Biochemist: The target is Immunity protein 30 from Pasteurella.

Target sequence: MQQILLKINNFNIDTTIDDYDIDVTEFFDEIALDLEEIDPLTEQQKKDLIDALFGFIECNPSDMQEDFSFIHLIESIDAPDYAIYDLKLIEINTKIGSKNTLLLLYRHINSLDVNEKKKYLPLLENIAKNTSYNNEVRELALELYEYQLEN

Starting minibinder: GIPEARAFILMLLKENIEDVEDSRTYKRLIKETVKKFPGISKEEVKKQFRRVIYKNFVLKRPEN

The predicted pose of the binder on its target:
Amino acid sequence: MQQILLKINNFNIDTTIDDYDIDVTEFFDEIALDLEEIDPLTEQQKKDLIDALFGFIECNPSDMQEDFSFIHLIESIDAPDYAIYDLKLIEINTKIGSKNTLLLLYRHINSLDVNEKKKYLPLLENIAKNTSYNNEVRELALELYEYQLEN
Amino acid sequence: GIPEARAFILMLLKENIEDVEDSRTYKRLIKETVKKFPGISKEEVKKQFRRVIYKNFVLKRPEN
């Protein structure tokens, strides 16, 4: 586990390089393979991994392209109950929203029934109105909020 | 223009519906769209991909 966390914490991307997004995809595919050899994960290992993966988003530019290898990885850590992941997902979107954490939140919202979705609509609206967030994040939150209202 | 690019993006995503959550496919389709519409920046093409995907496809995490 310690070496996997070190790999994640030391992975830096340069978004000015054309193929950086392929490197991101390959890196997280390799991390997923590394994690298959560790079964089962302890609660503390899940917390440490999810924290490291959210740390990767926080340390890299908000304009980083969505990467589905990363998305699938972070969502797999605490599947199928998501008790640890959901708390951390809500926390990060309440403190510091980014495009990538917001899209993770939206994927969670899409998995909920209509009554449960209503609990998260105020969070999307609050992010859209929060002038401390950059325009790109606010615009995305508003778009996602409006999509939910259209059903 | 932008409306034509959006229509092209939707066509590409429907042609690749089994791979819409595959990052290598997604990146390839962005490159194809930039080639088709050279007057639209790569950043704007990425923005249009996000809008088309999240408006027309229900992407969600695995259920229990």

Structural biologist: All structures and binding effects here are computed predictions, not measurements.

Biochemist: What happens on changing binder serine 23 to lysine and arginine 24 to histidine?

Structural biologist: In helix 2, Ser23 hydrogen-bonds to target Asp67 and the Phe68 backbone, while Arg24 pairs with target Asp29. This step ranks lower than the parent, the best design so far, which stays until outranked. Lys23 takes over the salt bridge and His24 disengages. Losing serine's hydrogen bonds may be the cost.

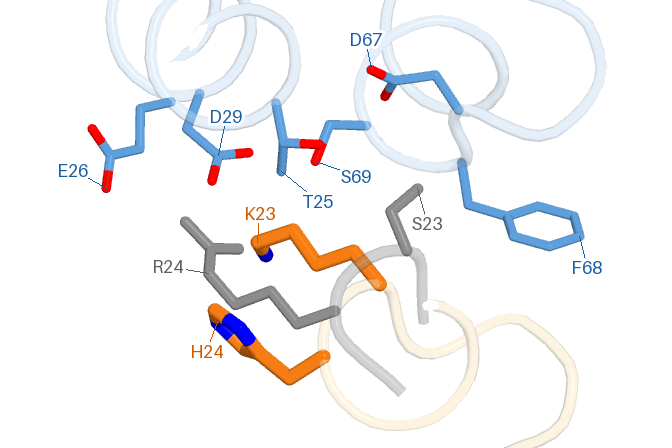
Serine 23 to lysine and arginine 24 to histidine, old side chains gray and new orange, with target residues including Asp29 and Asp67 in blue. Only one of the repeated predictions is pictured each time, with dashes for its possible hydrogen bonds; a bond that most other predictions lack is treated as absent in the text.

Biochemist: And glutamate 21 to alanine with asparagine 64 to leucine?

Structural biologist: Both occupy loops. Glu21 touches the target's Phe68, hydrogen-bonds to its His72 and pairs with its Arg107; Asn64 meets target Pro80. The edits are predicted to impair binding severely. No reliable pose emerges, so new contacts cannot explain why.

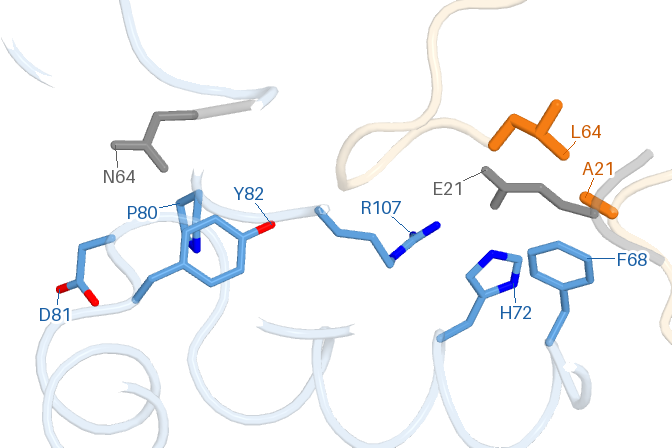
Glutamate 21 to alanine and asparagine 64 to leucine, with target His72, Pro80 and Arg107.

Biochemist: What about tyrosine 54 to isoleucine and leucine 59 to valine?

Structural biologist: Tyr54, in helix 3, lies against target Leu103, Tyr106 and Tyr147; loop residue Leu59 meets target Phe68. The ranking hardly moves. Ile54 finds target Tyr106 and Leu144, and Val59 keeps a backbone bond to target Asn110, suggesting other hydrophobic shapes can serve.

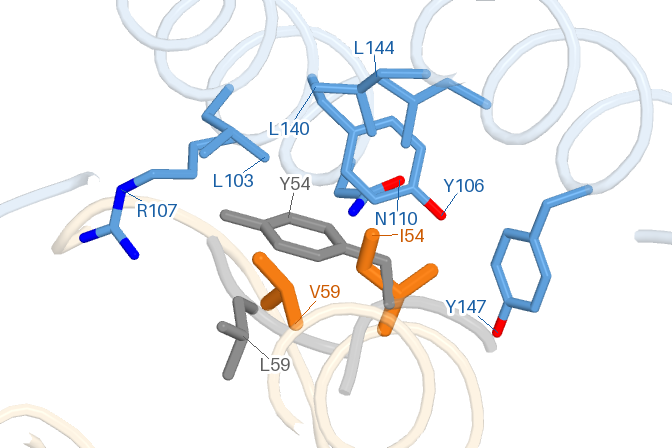
Tyrosine 54 to isoleucine and leucine 59 to valine, with target Tyr106, Asn110 and Leu144.

Biochemist: Glutamate 21 to aspartate, with asparagine 64 to arginine?

Structural biologist: Glu21 links target His72 and Arg107, and Asn64 touches target Pro80. The variant ranks lower. Arg64 only grazes the proline, while the aspartate keeps the histidine but loses the salt bridge, probably for lack of reach.

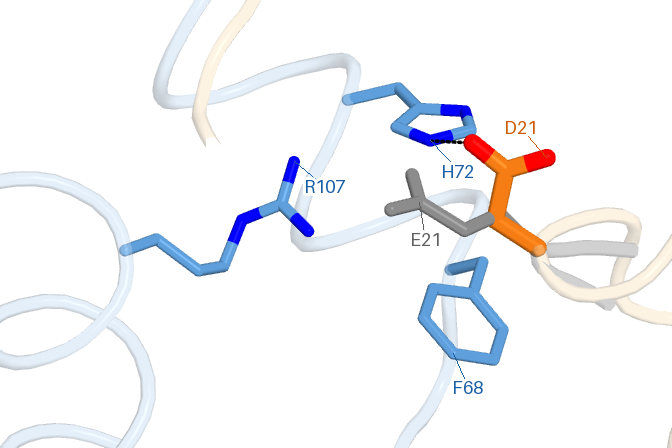
Glutamate 21 to aspartate, with target Phe68, His72 and Arg107.

Biochemist: Arginine 24 to serine and arginine 51 to histidine?

Structural biologist: Arg24 pairs with target Asp29; Arg51, in helix 3, skims target Glu143 and Tyr147. Predicted binding is essentially unchanged. Ser24 lets go, but His51 hydrogen-bonds to both its target neighbours, perhaps compensating.

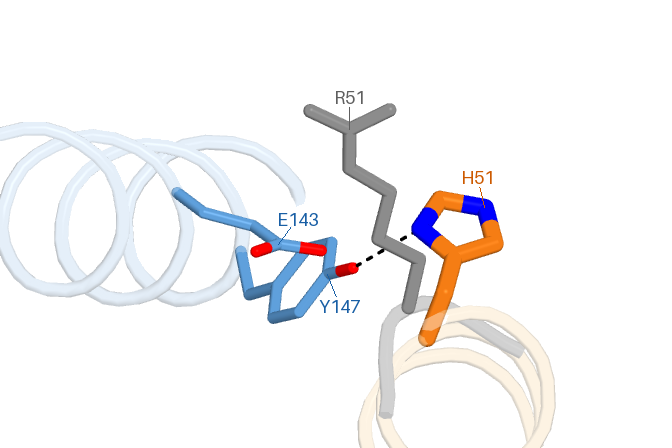
Arginine 51 to histidine, with target Glu143 and Tyr147.

Biochemist: Suppose glutamate 21 to aspartate comes with lysine 55 to arginine?

Structural biologist: Glu21 pairs with target Arg107, and Lys55, in helix 3, leans on target Tyr147. This is predicted to impair binding. Arg55 makes little contact, and the salt bridge disappears again, making its loss the shared suspect.

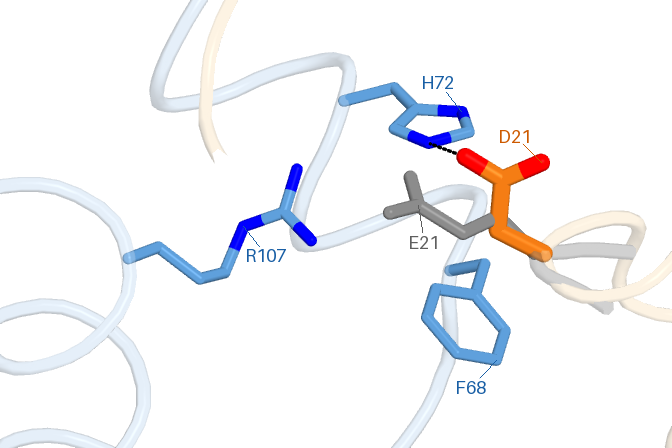
Glutamate 21 to aspartate, with target His72 and Arg107.

Biochemist: Lysine 27 to histidine and isoleucine 53 to leucine?

Structural biologist: Lys27, in helix 2, pairs with target Asp67; Ile53, in helix 3, has no lasting contact. This ranks higher and becomes the parent. His27 hydrogen-bonds to target Thr25 and Asp67, and Leu53 reaches the target's Phe68 ring. Either could explain the gain.

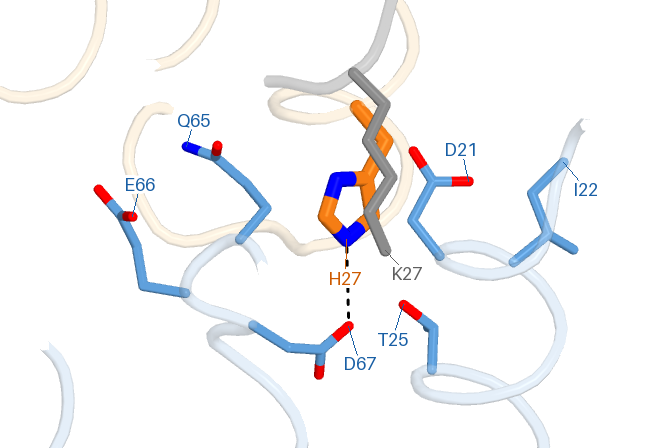
Lysine 27 to histidine, with target Thr25 and Asp67.

Biochemist: Lysine 31 to arginine with glutamate 63 to glutamine?

Structural biologist: Lys31, in helix 2, pairs with target Asp19; loop residue Glu63 brushes target Ser111. The step is predicted to improve binding, and both edits carry forward. Arg31 pairs with target Asp21 and rests on Ile22 beside it. Gln63 remains peripheral, though shedding negative charge might suit this acidic target.

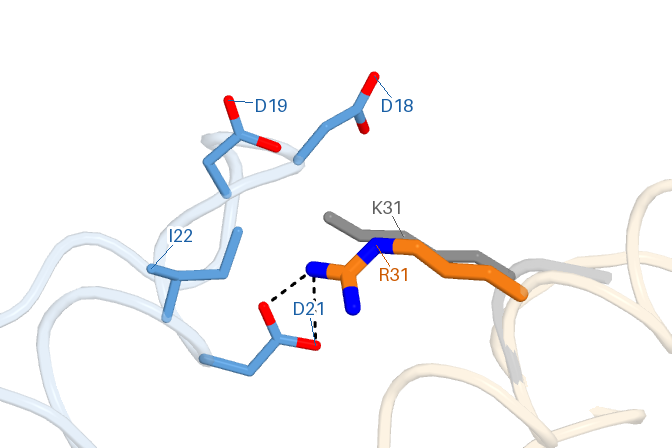
Lysine 31 to arginine, with target Asp19, Asp21 and Ile22.

Biochemist: How about arginine 51 to tyrosine and arginine 61 to phenylalanine?

Structural biologist: Arg51 now pairs with target Glu139 and Glu143, and loop residue Arg61 with target Asp86. The design ranks far lower. Tyr51 scarcely engages, and although Phe61 nestles against target Tyr82 and Tyr85, packing apparently cannot replace the salt bridges.

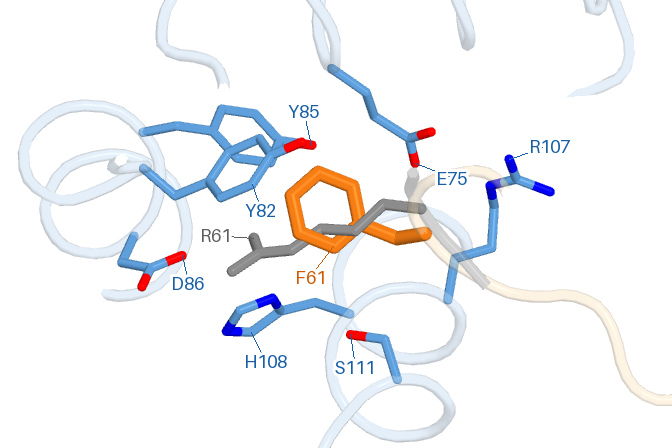
Arginine 61 to phenylalanine, with target Tyr82, Tyr85 and Asp86.

Biochemist: Glutamate 21 to alanine and arginine 31 to serine?

Structural biologist: They pair with target Arg107 and Asp21, respectively. The edits are predicted to impair binding greatly. Neither short replacement holds a firm contact, so the missing charge pairs are the likely cause.

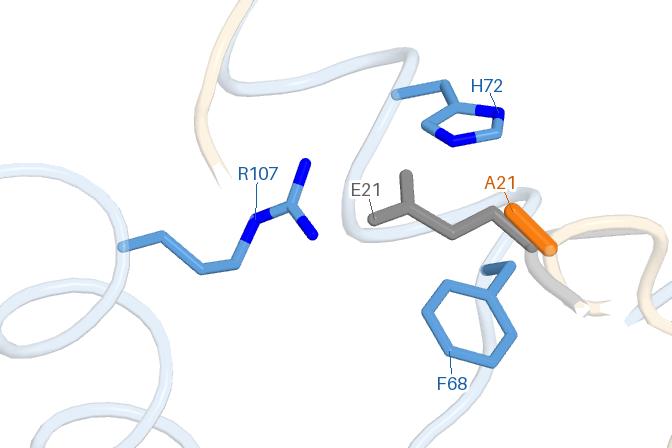
Glutamate 21 to alanine, with target Phe68, His72 and Arg107.

Biochemist: Histidine 27 to glutamine and arginine 31 to lysine?

Structural biologist: His27 hydrogen-bonds to target Asp67; Arg31 holds target Asp21 and Ile22. This step ranks lower. Gln27 bonds to target Thr25 and the Asp21 backbone instead, and Lys31 returns to target Asp19. Either shift could be responsible.

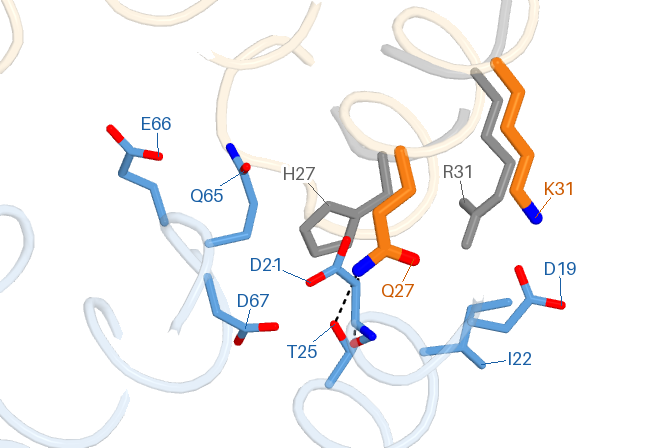
Histidine 27 to glutamine and arginine 31 to lysine, with target Asp19, Asp21 and Asp67.

Biochemist: And leucine 53 to serine with lysine 55 to tyrosine?

Structural biologist: Leu53 touches target Phe68, and Lys55 target Tyr147. The variant ranks about level with the parent. Ser53 detaches, while Tyr55 spreads across target Tyr106, Glu143, Leu144 and Tyr147, possibly offsetting the loss.

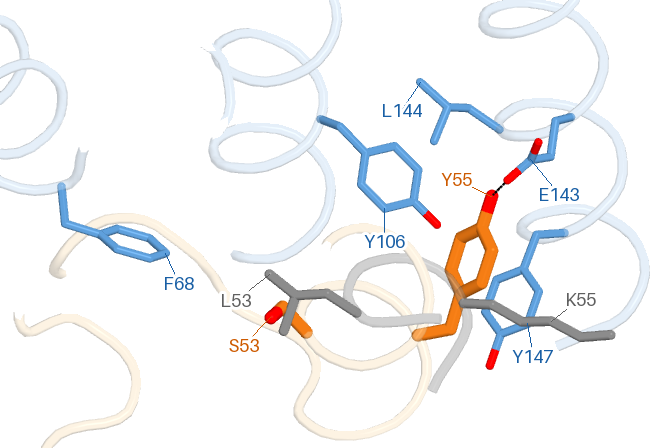
Lysine 55 to tyrosine and leucine 53 to serine, with target Phe68, Glu143 and Tyr147.

Biochemist: Lysine 42 to arginine and leucine 53 to phenylalanine?

Structural biologist: Lys42, in helix 3, pairs with target Asp18; Leu53 meets target Phe68. Together they are predicted to impair binding. Arg42 switches to target Asp21, and Phe53 keeps the ring contact. The switch or the added bulk may be unfavorable.

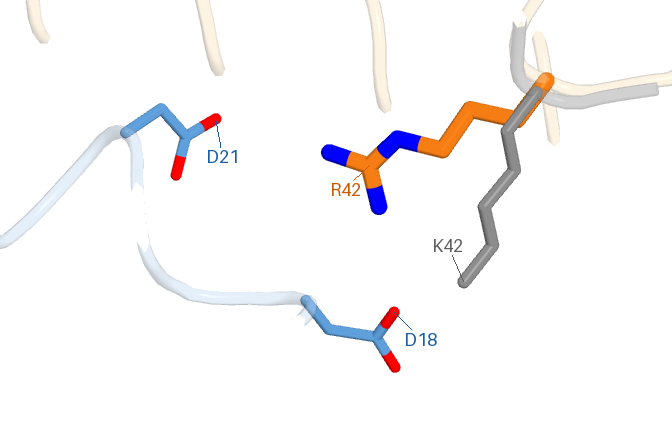
Lysine 42 to arginine, with target Asp18 and Asp21.

Biochemist: Valine 20 to leucine and serine 23 to isoleucine?

Structural biologist: Loop residue Val20 grazes target Phe68; Ser23 hydrogen-bonds to target Thr25 and Asp67. The result ranks lower. Leu20 stays marginal, Ile23 packs without those bonds, and binder Arg24 loses its salt bridge. Again, the small hydroxyl seems useful.

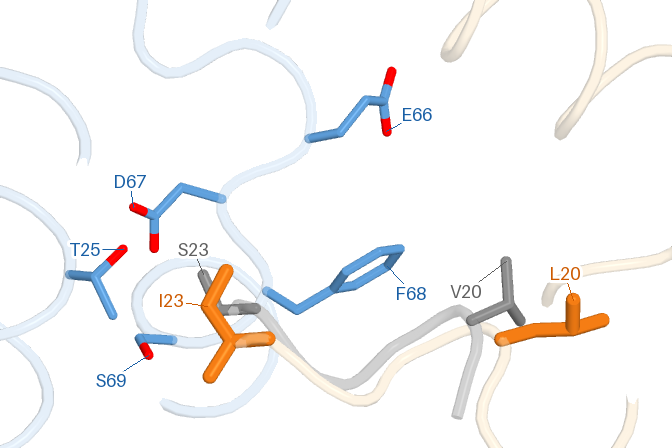
Serine 23 to isoleucine and valine 20 to leucine, with target Thr25, Asp67 and Phe68.

Biochemist: What of arginine 50 to leucine and tyrosine 54 to leucine?

Structural biologist: Arg50, in helix 3, pairs with target Glu66 but sits near target Lys99; Tyr54 touches target Leu103 and Tyr106. This is predicted to improve binding, giving a new parent. Leu50 lies against target Glu66, and Leu54 against target Leu103 and Leu144. Relieved charge repulsion and hydrophobic fit may both contribute.

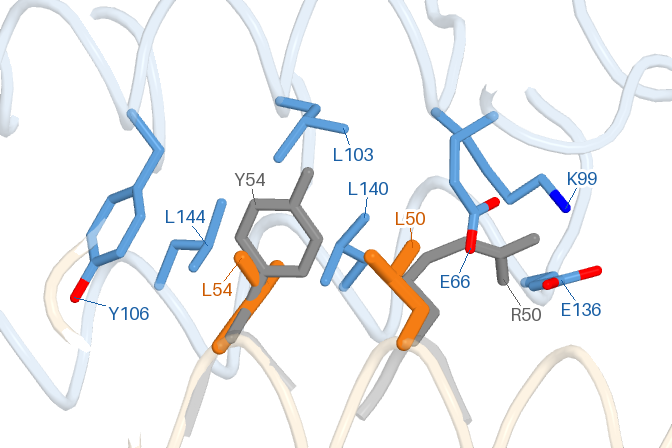
Tyrosine 54 to leucine and arginine 50 to leucine, with target Lys99, Leu103 and Leu144.

Biochemist: Leucine 54 to serine and leucine 59 to isoleucine?

Structural biologist: Leu54 covers target Leu103 and Leu144; Leu59 touches target Phe68. The step ranks much lower. Ile59 moves to target Tyr106, and Ser54 hardly reaches anything, probably leaving the hydrophobic patch poorly covered.

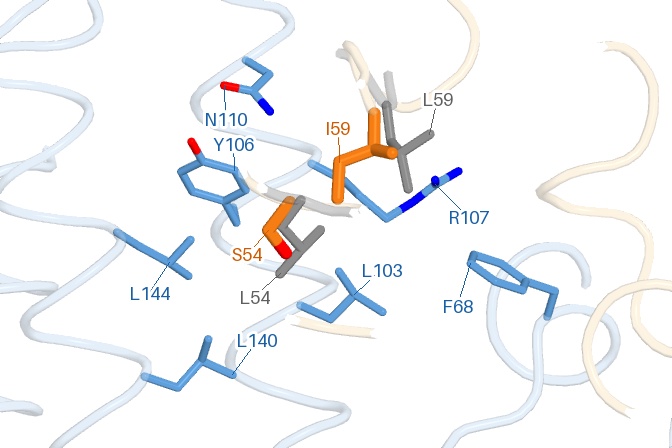
Leucine 59 to isoleucine and leucine 54 to serine, with target Leu103, Tyr106 and Leu144.

Biochemist: Arginine 51 to tyrosine with leucine 53 to tryptophan?

Structural biologist: Arg51 bridges target Glu139 and Glu143; Leu53 rests on target Phe68. These edits are predicted to impair binding sharply. Trp53 keeps that contact, while Tyr51 merely touches target Glu143. Lost salt bridges are a plausible cause, though tryptophan's bulk may contribute.

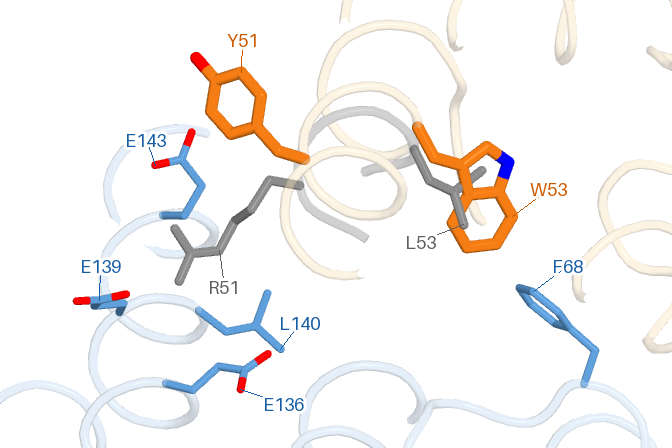
Arginine 51 to tyrosine and leucine 53 to tryptophan, with target Phe68, Glu139 and Glu143.

Biochemist: Histidine 27 to tyrosine and lysine 42 to aspartate?

Structural biologist: His27 hydrogen-bonds to target Thr25, Gln65 and Asp67; Lys42 pairs with target Asp18. The ranking is about the same. Tyr27 bonds to target Asp67 and the Glu66 backbone, while Asp42 disengages, so that salt bridge may be dispensable or compensated.

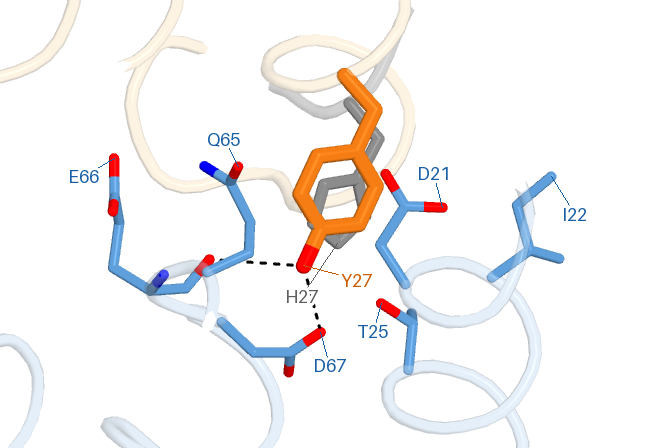
Histidine 27 to tyrosine, with target Gln65, Glu66 and Asp67.

Biochemist: Which design ranks highest overall?

Structural biologist: The one carrying His27, Arg31, Leu50, Leu53, Leu54 and Gln63, which ranks far higher than the start.

Final minibinder: GIPEARAFILMLLKENIEDVEDSRTYHRLIRETVKKFPGISKEEVKKQFLRVLLKNFVLKRPQN

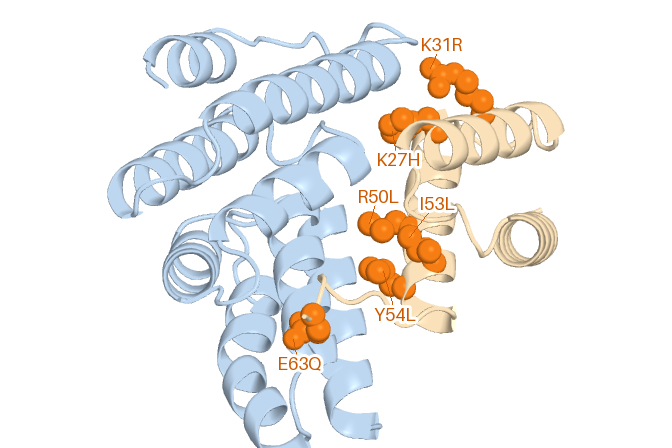
The final complex, target pale blue and binder pale orange, with side chains that differ from the start as orange spheres.

Biochemist: What does this target want from a binder?

Structural biologist: The predictions favor long charged side chains: binder Glu21 for target Arg107, and arginines at binder positions 31, 51 and 61 for the acidic patches. They also favor a small hydroxyl at 23, a hydrogen-bonding ring at 27, and aliphatic residues at 50, 53, 54 and 59, around target Phe68, Leu103 and Leu144. They argue against shortening Glu21, swapping Arg51 or Arg61 for aromatics, enlarging 23 or 53, and putting serine at 54. Because the edits come in pairs, each preference remains an inference.